# Reviewing a minibinder interface with the putative esterase Ta0293

Target, Ta0293 from Thermoplasma acidophilum: MFDGEDLKKIFAMDGFLRNIEFEVSYISEGSIEIKVPLKENLMRVGDIMNGGAIMAISDAIGGLTVMTYGSVINQVTVNFNTEFIRPIGTGPVIFRSSMVRIGKNIAYVDVAAIDGNGQLCSKSMGTYYIYR

Starting design, a helical minibinder of 73 residues: SDEDDEIFAKAMALAKTEEEKQGVREMREVYRLAENGVPEEEVQRRLQELLKKYSGNLFLKYVYGFVIEKMNQ

In silico complex, binder last:
Amino acid sequence: MFDGEDLKKIFAMDGFLRNIEFEVSYISEGSIEIKVPLKENLMRVGDIMNGGAIMAISDAIGGLTVMTYGSVINQVTVNFNTEFIRPIGTGPVIFRSSMVRIGKNIAYVDVAAIDGNGQLCSKSMGTYYIYR
Amino acid sequence: SDEDDEIFAKAMALAKTEEEKQGVREMREVYRLAENGVPEEEVQRRLQELLKKYSGNLFLKYVYGFVIEKMNQ
């Protein structure tokens, strides 16, 4: 079991992600879940969450999910795709990752964003190159 | 470089336990040895030791990944 404080420190080191307030629900091998309050800095015109913010948070969680495997040295995003299914207007927003497949050099991670009403609002697939 | 030193300073400021502080120091030391031309074989040996020692701490593992990334540039 990984410490949620580790995720806080990692986000704090990043020039963009350090501006994201969040709570860690859990960090386990192959899955991370965080809760993100919808603060003003995450919103776009029209009172919905900025699509770029959704993608940035989803990719960060996806990549770190790969790092939860002990044999992984590092990872880099090779491809990241997001389906924006519903606008996110109500927080807190849950970002939950799930390892779809981890091979020797490539991992596929699914990241869902769920709004404060329990609705699935975005679904992302990240492909990560693995350095062992 | 000054940018690289800033990153290790940020990591040190965020480290809370003595293990974390020691881990950041050891990673910085290996990075400096590589910059100063220590043979790649010795640098790789030290990096493998750090990975084994700290792979259970996600924060230190993240810092380790940064070191590897910069050395490959």

The site on the target has a nonpolar patch formed by F2, I10, M13, I27, L64 and M67, bordered by the charged D6, K9 and R18. A target loop from Y69 to V72 leads into a strand carrying I73 and N74. The binder lays helix 4 across the patch and along to the strand, while helix 1 and the residues just after it meet target K9, A12 and M13.

All structures and outcomes here are computed predictions, and none has been measured. Each trial changes binder residues in the working design, the best one so far, and is compared with it.

## Helix 4 and the contacts around target K9

Trial 1 combines F59N, K61V and Y64L in helix 4. F59 rests against target D6 and K9, and Y64 against target I73. K61 lies on target M67 and hydrogen-bonds to the target backbone at M67, Y69 and V72. The variant comes out far behind in the prediction and is dropped. It has no reliable placement, so its contacts cannot be read. Lost aromatic packing and lost lysine hydrogen bonds are both plausible causes.

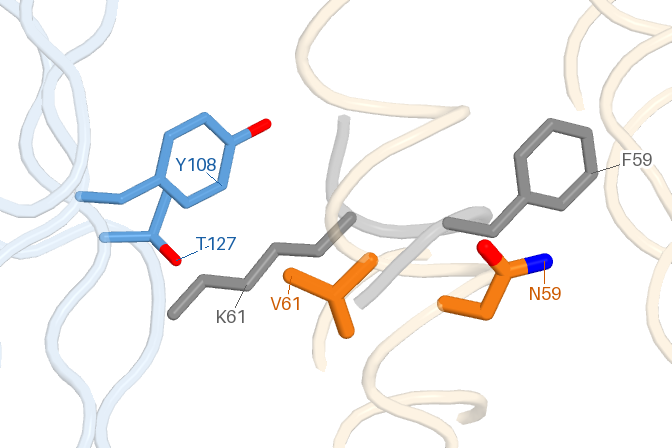
K61V and F59N near target Y108 and T127, with the old binder laid onto the new pose, old side chains in gray, new ones in orange and target residues in blue. Throughout, dashed lines are the polar contacts of just the one model drawn; the text counts only contacts that most of the models share.

Trial 2 makes G56F, F59D and Y62I. The loop residue G56 grazes target F2, F59 sits on target D6 and K9, and Y62 covers target I10, M13 and L64. The modelled interface deteriorates sharply, leaving no dependable pose, and the changes are discarded. An aspartate beside target D6 may be repelled, and isoleucine may fill the patch less well than a ring.

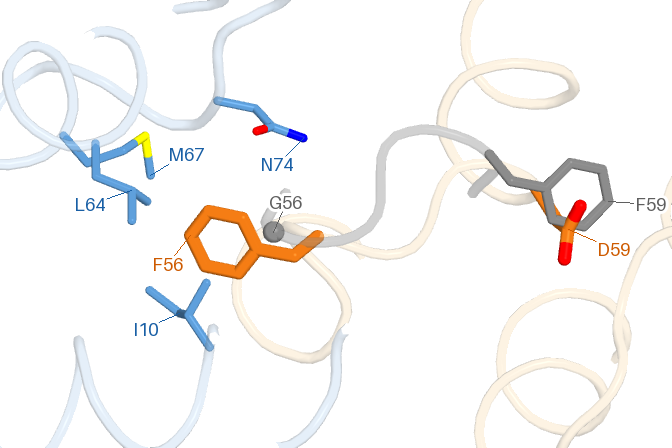
G56F and F59D with target I10, L64, M67 and N74, the old binder overlaid on the new pose.

Trial 3 tests K16T alone, in the loop after helix 1. K16 forms a salt bridge with target E5 and lies against target K9. The modelled interface improves, and T16 enters the working design. Threonine gives up the salt bridge but stays against target K9 and hydrogen-bonds to it. A neutral hydroxyl probably suits that lysine better than another positive charge does.

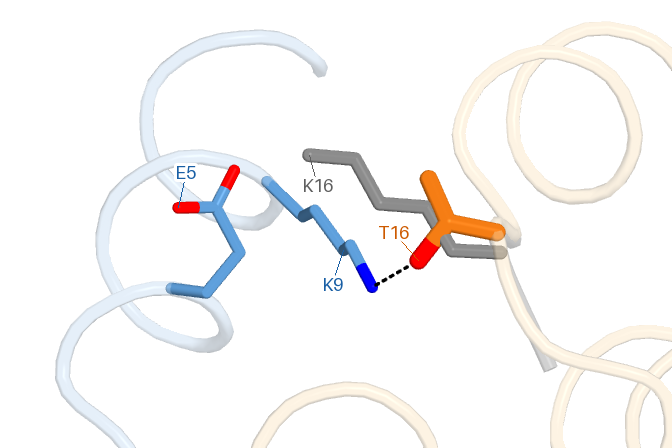
K16T beside target E5 and K9.

Trial 4 brings together A11V, L14M and F59R. In helix 1, A11 touches target M13 and L14 spans target K9, A12 and M13, while F59 meets target D6 and K9 from helix 4. The prediction puts this variant far behind, and it is set aside. Its position on the target is uncertain. Arginine near target K9, or extra bulk around target M13, could be responsible.

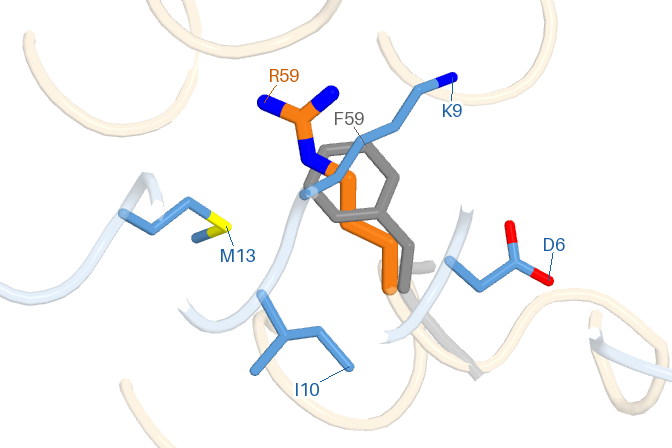
F59R with target D6, K9, I10 and M13.

## The surface around target M13

Trial 5 is the single change Y62F, at the ring covering target I10, M13 and L64. The prediction is about level, so Y62 stays. Phenylalanine keeps target I10 and M13 but loses target L64, and binder A11, L51 and L58 lose their packing against target M13, I73 and F2, respectively. The hydroxyl appears dispensable as long as the ring remains.

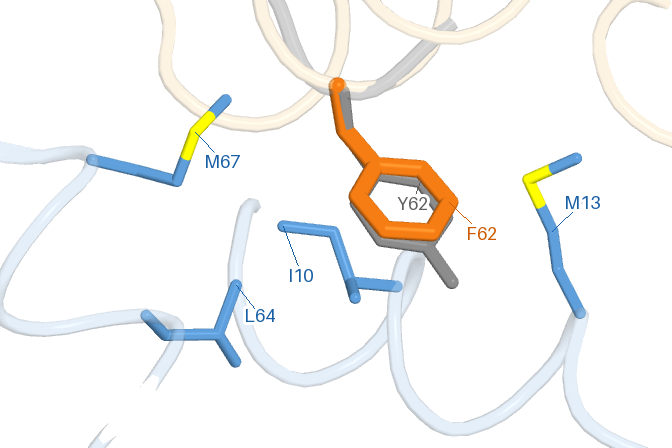
Y62F among target I10, M13, L64 and M67.

Trial 6 pairs I7L with F66Q. Both positions are peripheral, with I7 just reaching target M13 and F66 just reaching target N74. The pair comes out ahead in the prediction and is carried forward. The new side chains remain marginal, but binder E69 gains a hydrogen bond to target N74, while A11 eases off target M13. A small adjustment of helix 4 may help, though the direct contacts do not explain the gain and neither change can be credited alone.

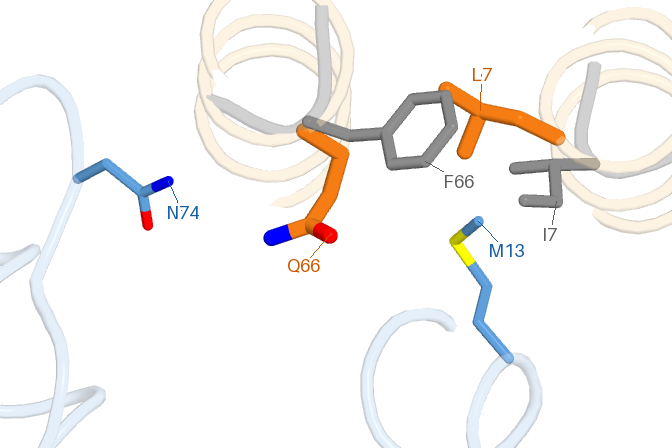
I7L and F66Q with target M13 and N74.

Trial 7 shortens two helix 1 side chains through K10A and L14A. K10 skims target M13, and L14 lies across target K9, A12 and M13. The modelled interface holds about steady, and the working design stands. A14 retains only target K9, but binder A10 and A11 now meet target M13, and E20 presses against target K9. These contacts may offset the losses, which include L58 on target I27 and I68 on target I73.

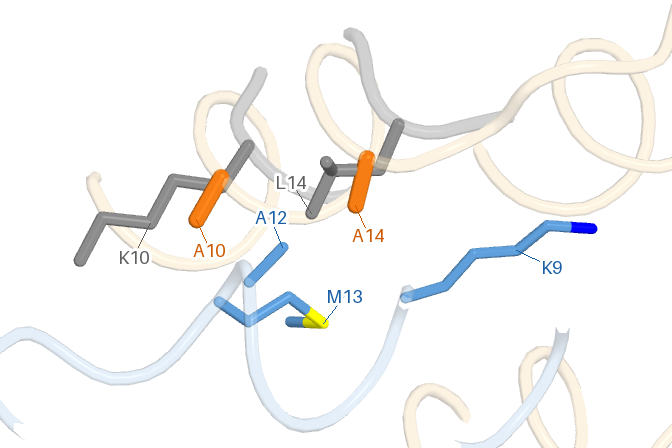
L14A and K10A facing target K9, A12 and M13.

## The borders at target D6 and the I73 strand

Trial 8 introduces N57R just before helix 4, where asparagine makes only glancing contact with target D6. The result is roughly a tie in the prediction, and N57 is retained. Arginine forms a salt bridge with target D6, and F59 gains a backbone hydrogen bond to the same residue. Meanwhile T16, L58 and I68 lose packing against target K9, F2 and I73, respectively, which may cancel the benefit.

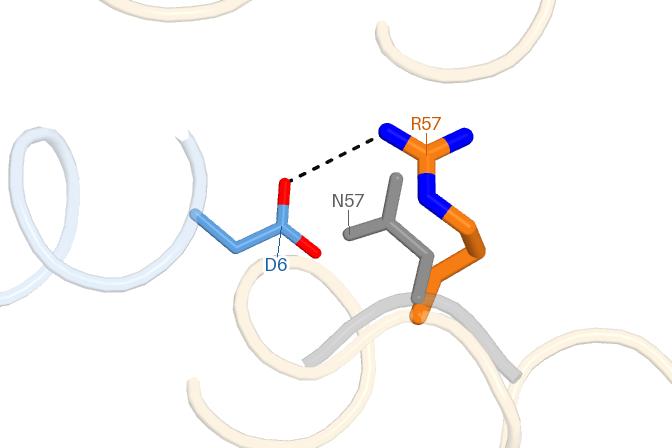
N57R next to target D6.

Trial 9 removes two negative charges with E3A and E69Q. E3 has no lasting contact with the target, and E69 hydrogen-bonds to target N74. The prediction hardly moves, and neither change is adopted here. A3 stays clear of the target and Q69 keeps the bond, which suggests that the partner of target N74 need not be charged.

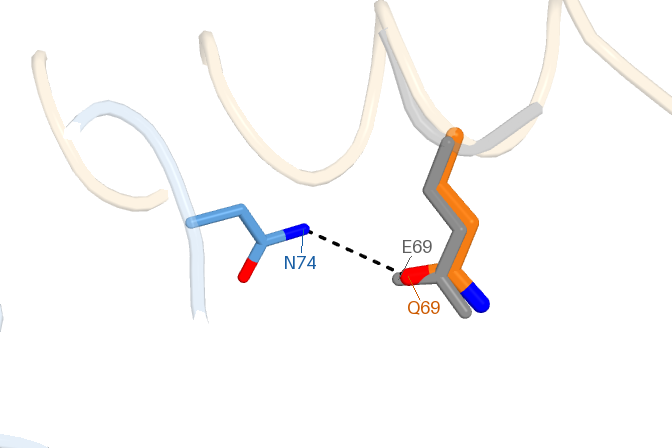
E69Q beside target N74.

Trial 10 makes D2S, E20D and I68V. D2 has no steady partner, E20 forms a salt bridge with target K9 near the like-charged target D6, and I68 rests on target I73. The modelled interface is about as good as before, so the working design stays. D20 keeps both the attraction and the repulsion, V68 still reaches target I73, and S2 remains uninvolved. These similarities probably explain the tie, although L51 loses packing on target I73 and K61 on target M67.

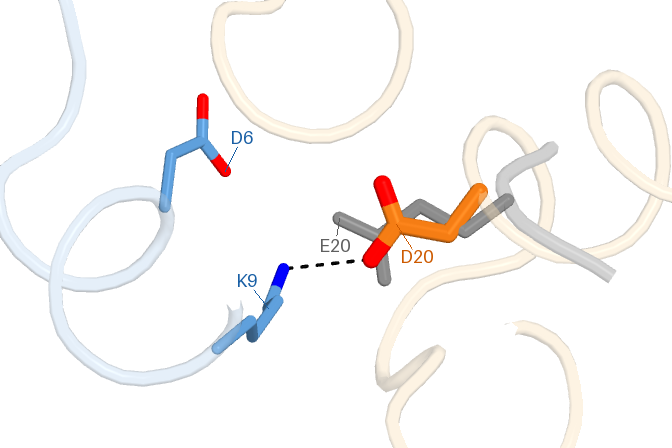
E20D with target D6 and K9.

Trial 11 combines S55A, at a loop position brushing target F2, with I68F, at the residue resting on target I73. The variant edges slightly ahead in the prediction and becomes the working design. A55 remains peripheral, while F68 reaches target Y131 as well as I73, and binder L47 also meets target I73. The added nonpolar contact may narrowly outweigh the loss of Y64 packing on target I73 and of the K61 bond to the target V72 backbone.

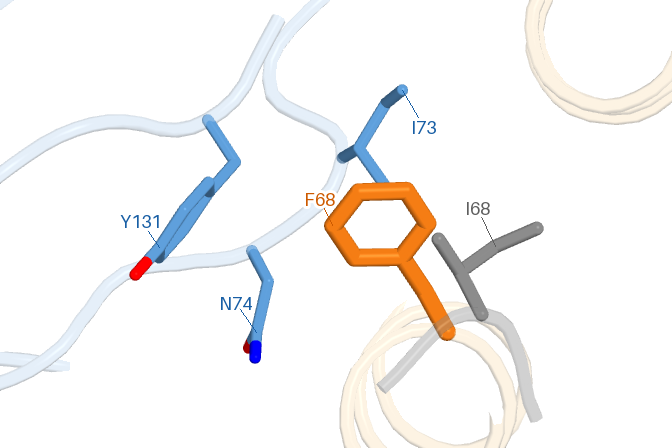
I68F with target I73, N74 and Y131.

Trial 12 applies Y64H, F68V and E69Q along helix 4. Y64 now has no stable contact, F68 covers target I73 and Y131, and E69 bonds to target N74. The modelled interface improves slightly, and all three changes are kept. H64 grazes target I73, V68 sits against it, and Q69 preserves the bond to target N74. K61 regains the target V72 backbone, while L47 and L51 lose packing on target I73 and V63 on target M13. The source of the gain is unclear, but a large ring at position 68 seems unnecessary.

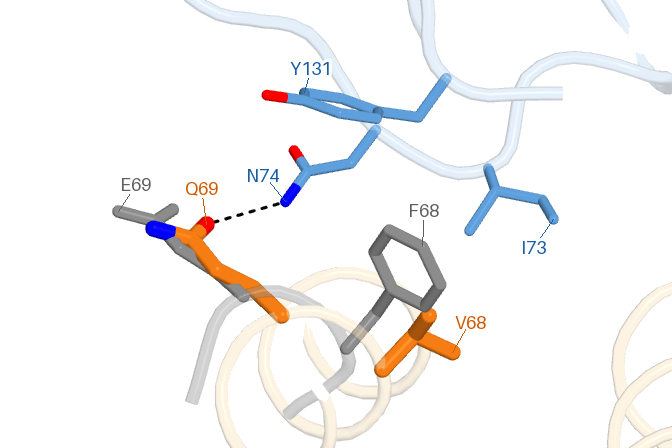
F68V and E69Q against target I73, N74 and Y131.

## The target loop, the charged edge and the nonpolar patch

Trial 13 makes A11Y, L51Q and K61L. A11 lightly touches target M13, and L51 skirts target G70 through I73. K61 lies on target M67 and bonds to the backbone of target G70 and V72. This set falls far behind in the prediction and is rejected. Y11 packs against target M13, as do K10 and F59, and Q51 bonds to the target V72 backbone, but L61 makes only faint contact. Leucine's side chain cannot donate hydrogen bonds to backbone carbonyls as lysine's does, a likely loss that the new contacts fail to repay.

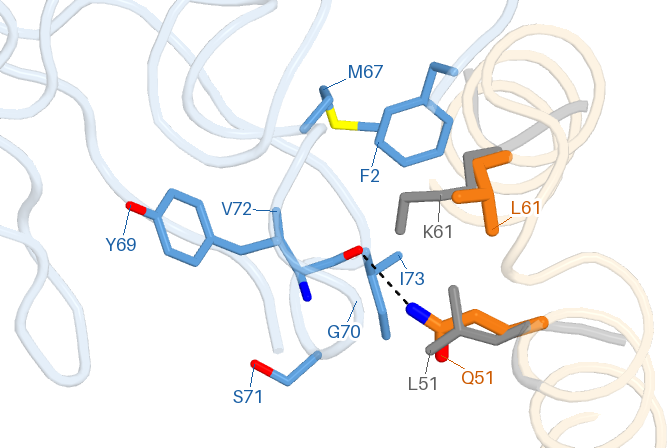
K61L and L51Q with target F2, M67 and the stretch from Y69 to I73.

Trial 14 pairs E20D with V30T in helix 2. E20 bridges to target K9 close to target D6, and V30 has no regular target contact. The prediction shows little difference, and neither change is taken up. D20 has the same charged neighbours, T30 stays out of contact, and L51 regains target I73. Either acid appears to serve at position 20.

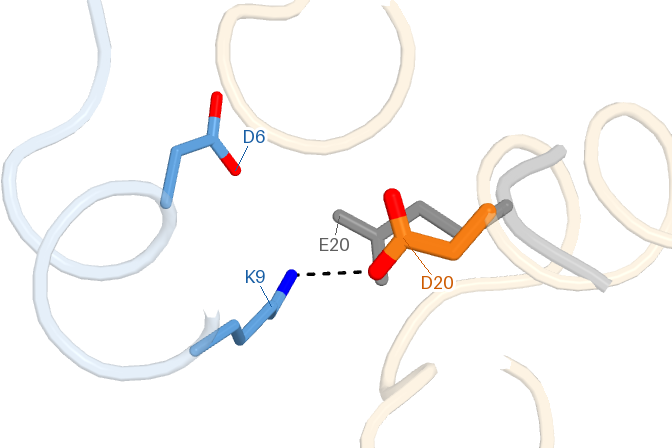
E20D near target D6 and K9.

Trial 15 tests N57D and K61T. N57 lies at the fringe of target F2 and D6, while K61 holds target M67 and the loop backbone. The modelled interface deteriorates greatly, so the working design is unchanged. D57 puts negative charge near target D6, and T61 scarcely reaches target M67, V72 and I73. Repulsion and lost hydrogen bonds may both contribute, despite new packing of F59 and V63 on target M13.

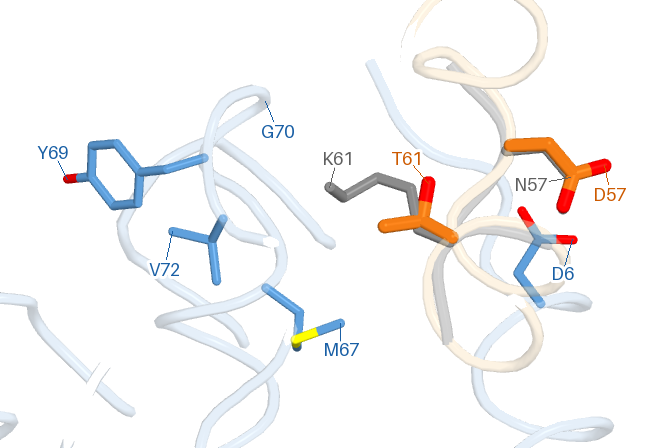
K61T and N57D with target D6, M67, Y69, G70 and V72.

Trial 16 combines F59W and K61H. F59 lies against target D6 and K9, and K61 engages target M67, G70 and V72. The pair lands far behind in the prediction and is not kept. The binder shifts, with W59 on target K9 and M13 and H61 only brushing target V72. Some contacts form, including a T16 bond to target E5, while L14 loses target K9 and L58 loses target F2. Histidine may be too short to hold the loop, and tryptophan's bulk may encourage the shift.

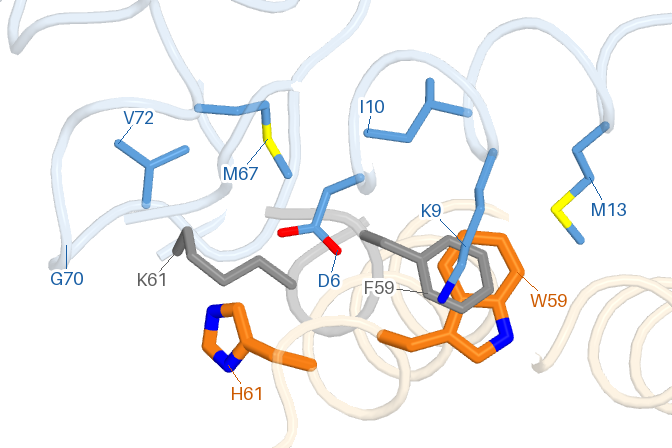
F59W and K61H with target D6, K9, I10, M13, M67, G70 and V72.

Trial 17 makes K10V, E20M and N57H. K10 is near the like-charged target R18, E20 pairs with target K9 beside target D6, and N57 grazes target F2 and D6. The variant comes out behind in the prediction and is dropped. V10 meets target M13, H57 hydrogen-bonds to target D6, and M20 lies against target K9, where L14 no longer packs. Losing the salt bridge may cost more than relieving the repulsions gains. That fits the tolerance of E20D, though E20M is not tested alone.

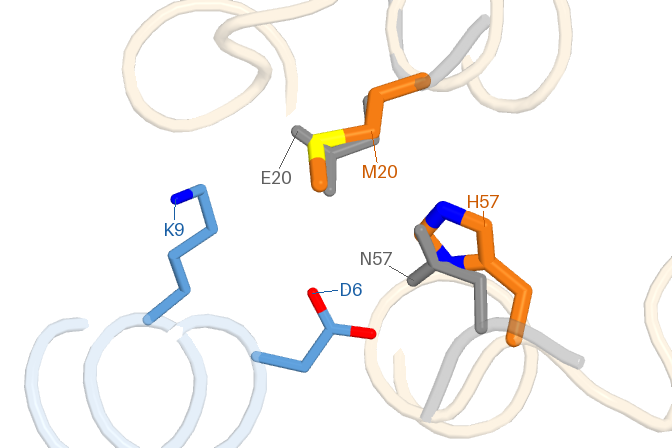
E20M and N57H beside target D6 and K9.

Trial 18 applies L58Y, Y62I and Q69H. L58 nestles among target F2, D6, I10, I27 and M67, with a backbone hydrogen bond to target D6. Y62 covers target I10, M13 and L64, and Q69 bonds to target N74. The modelled interface deteriorates severely, and the changes are discarded. No trustworthy pose remains. Tyrosine may be too large for the space leucine fills, and the branched isoleucine may be a poor substitute for the ring at position 62.

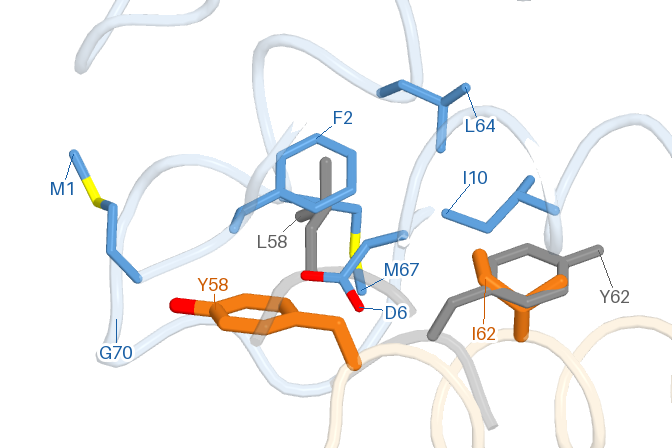
L58Y and Y62I with target M1, F2, D6, I10, L64, M67 and G70.

## The interface as a whole

The best design is the one from trial 12, which comes out far ahead of the start in the prediction and has a confidently modelled interface. Relative to the start, it carries I7L, K16T, S55A, Y64H, F66Q, I68V and E69Q.

Final design: SDEDDELFAKAMALATTEEEKQGVREMREVYRLAENGVPEEEVQRRLQELLKKYAGNLFLKYVHGQVVQKMNQ

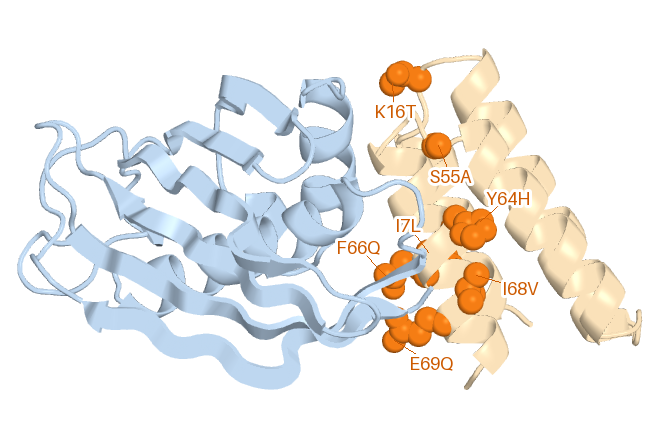
The final complex, with the target in pale blue, the binder in pale orange and side chains that differ from the start as orange spheres.

The predictions favor a binder anchored by helix 4. It has leucine at 58 in the nonpolar patch, phenylalanine at 59 against target D6 and K9, lysine at 61 reaching the target loop backbone, and tyrosine or phenylalanine at 62 over target I10 and M13. Every large setback alters at least one of these positions, though always alongside other changes, so their individual importance is inferred.

Around that core, the predictions favor threonine over lysine at binder position 16 and an acid at 20, both facing target K9. A nonpolar residue at 68 suits target I73, with valine sufficient, and glutamate or glutamine at 69 suits target N74. Helix 1 is more forgiving and accepts alanine at 10 and 14 together.

The predictions disfavor combinations that replace binder K61 or F59, put tyrosine at 58 or isoleucine at 62, or add an acid at 57 or 59 beside target D6. Extra packing on target M13 does not rescue predicted binding in any variant that gives up K61.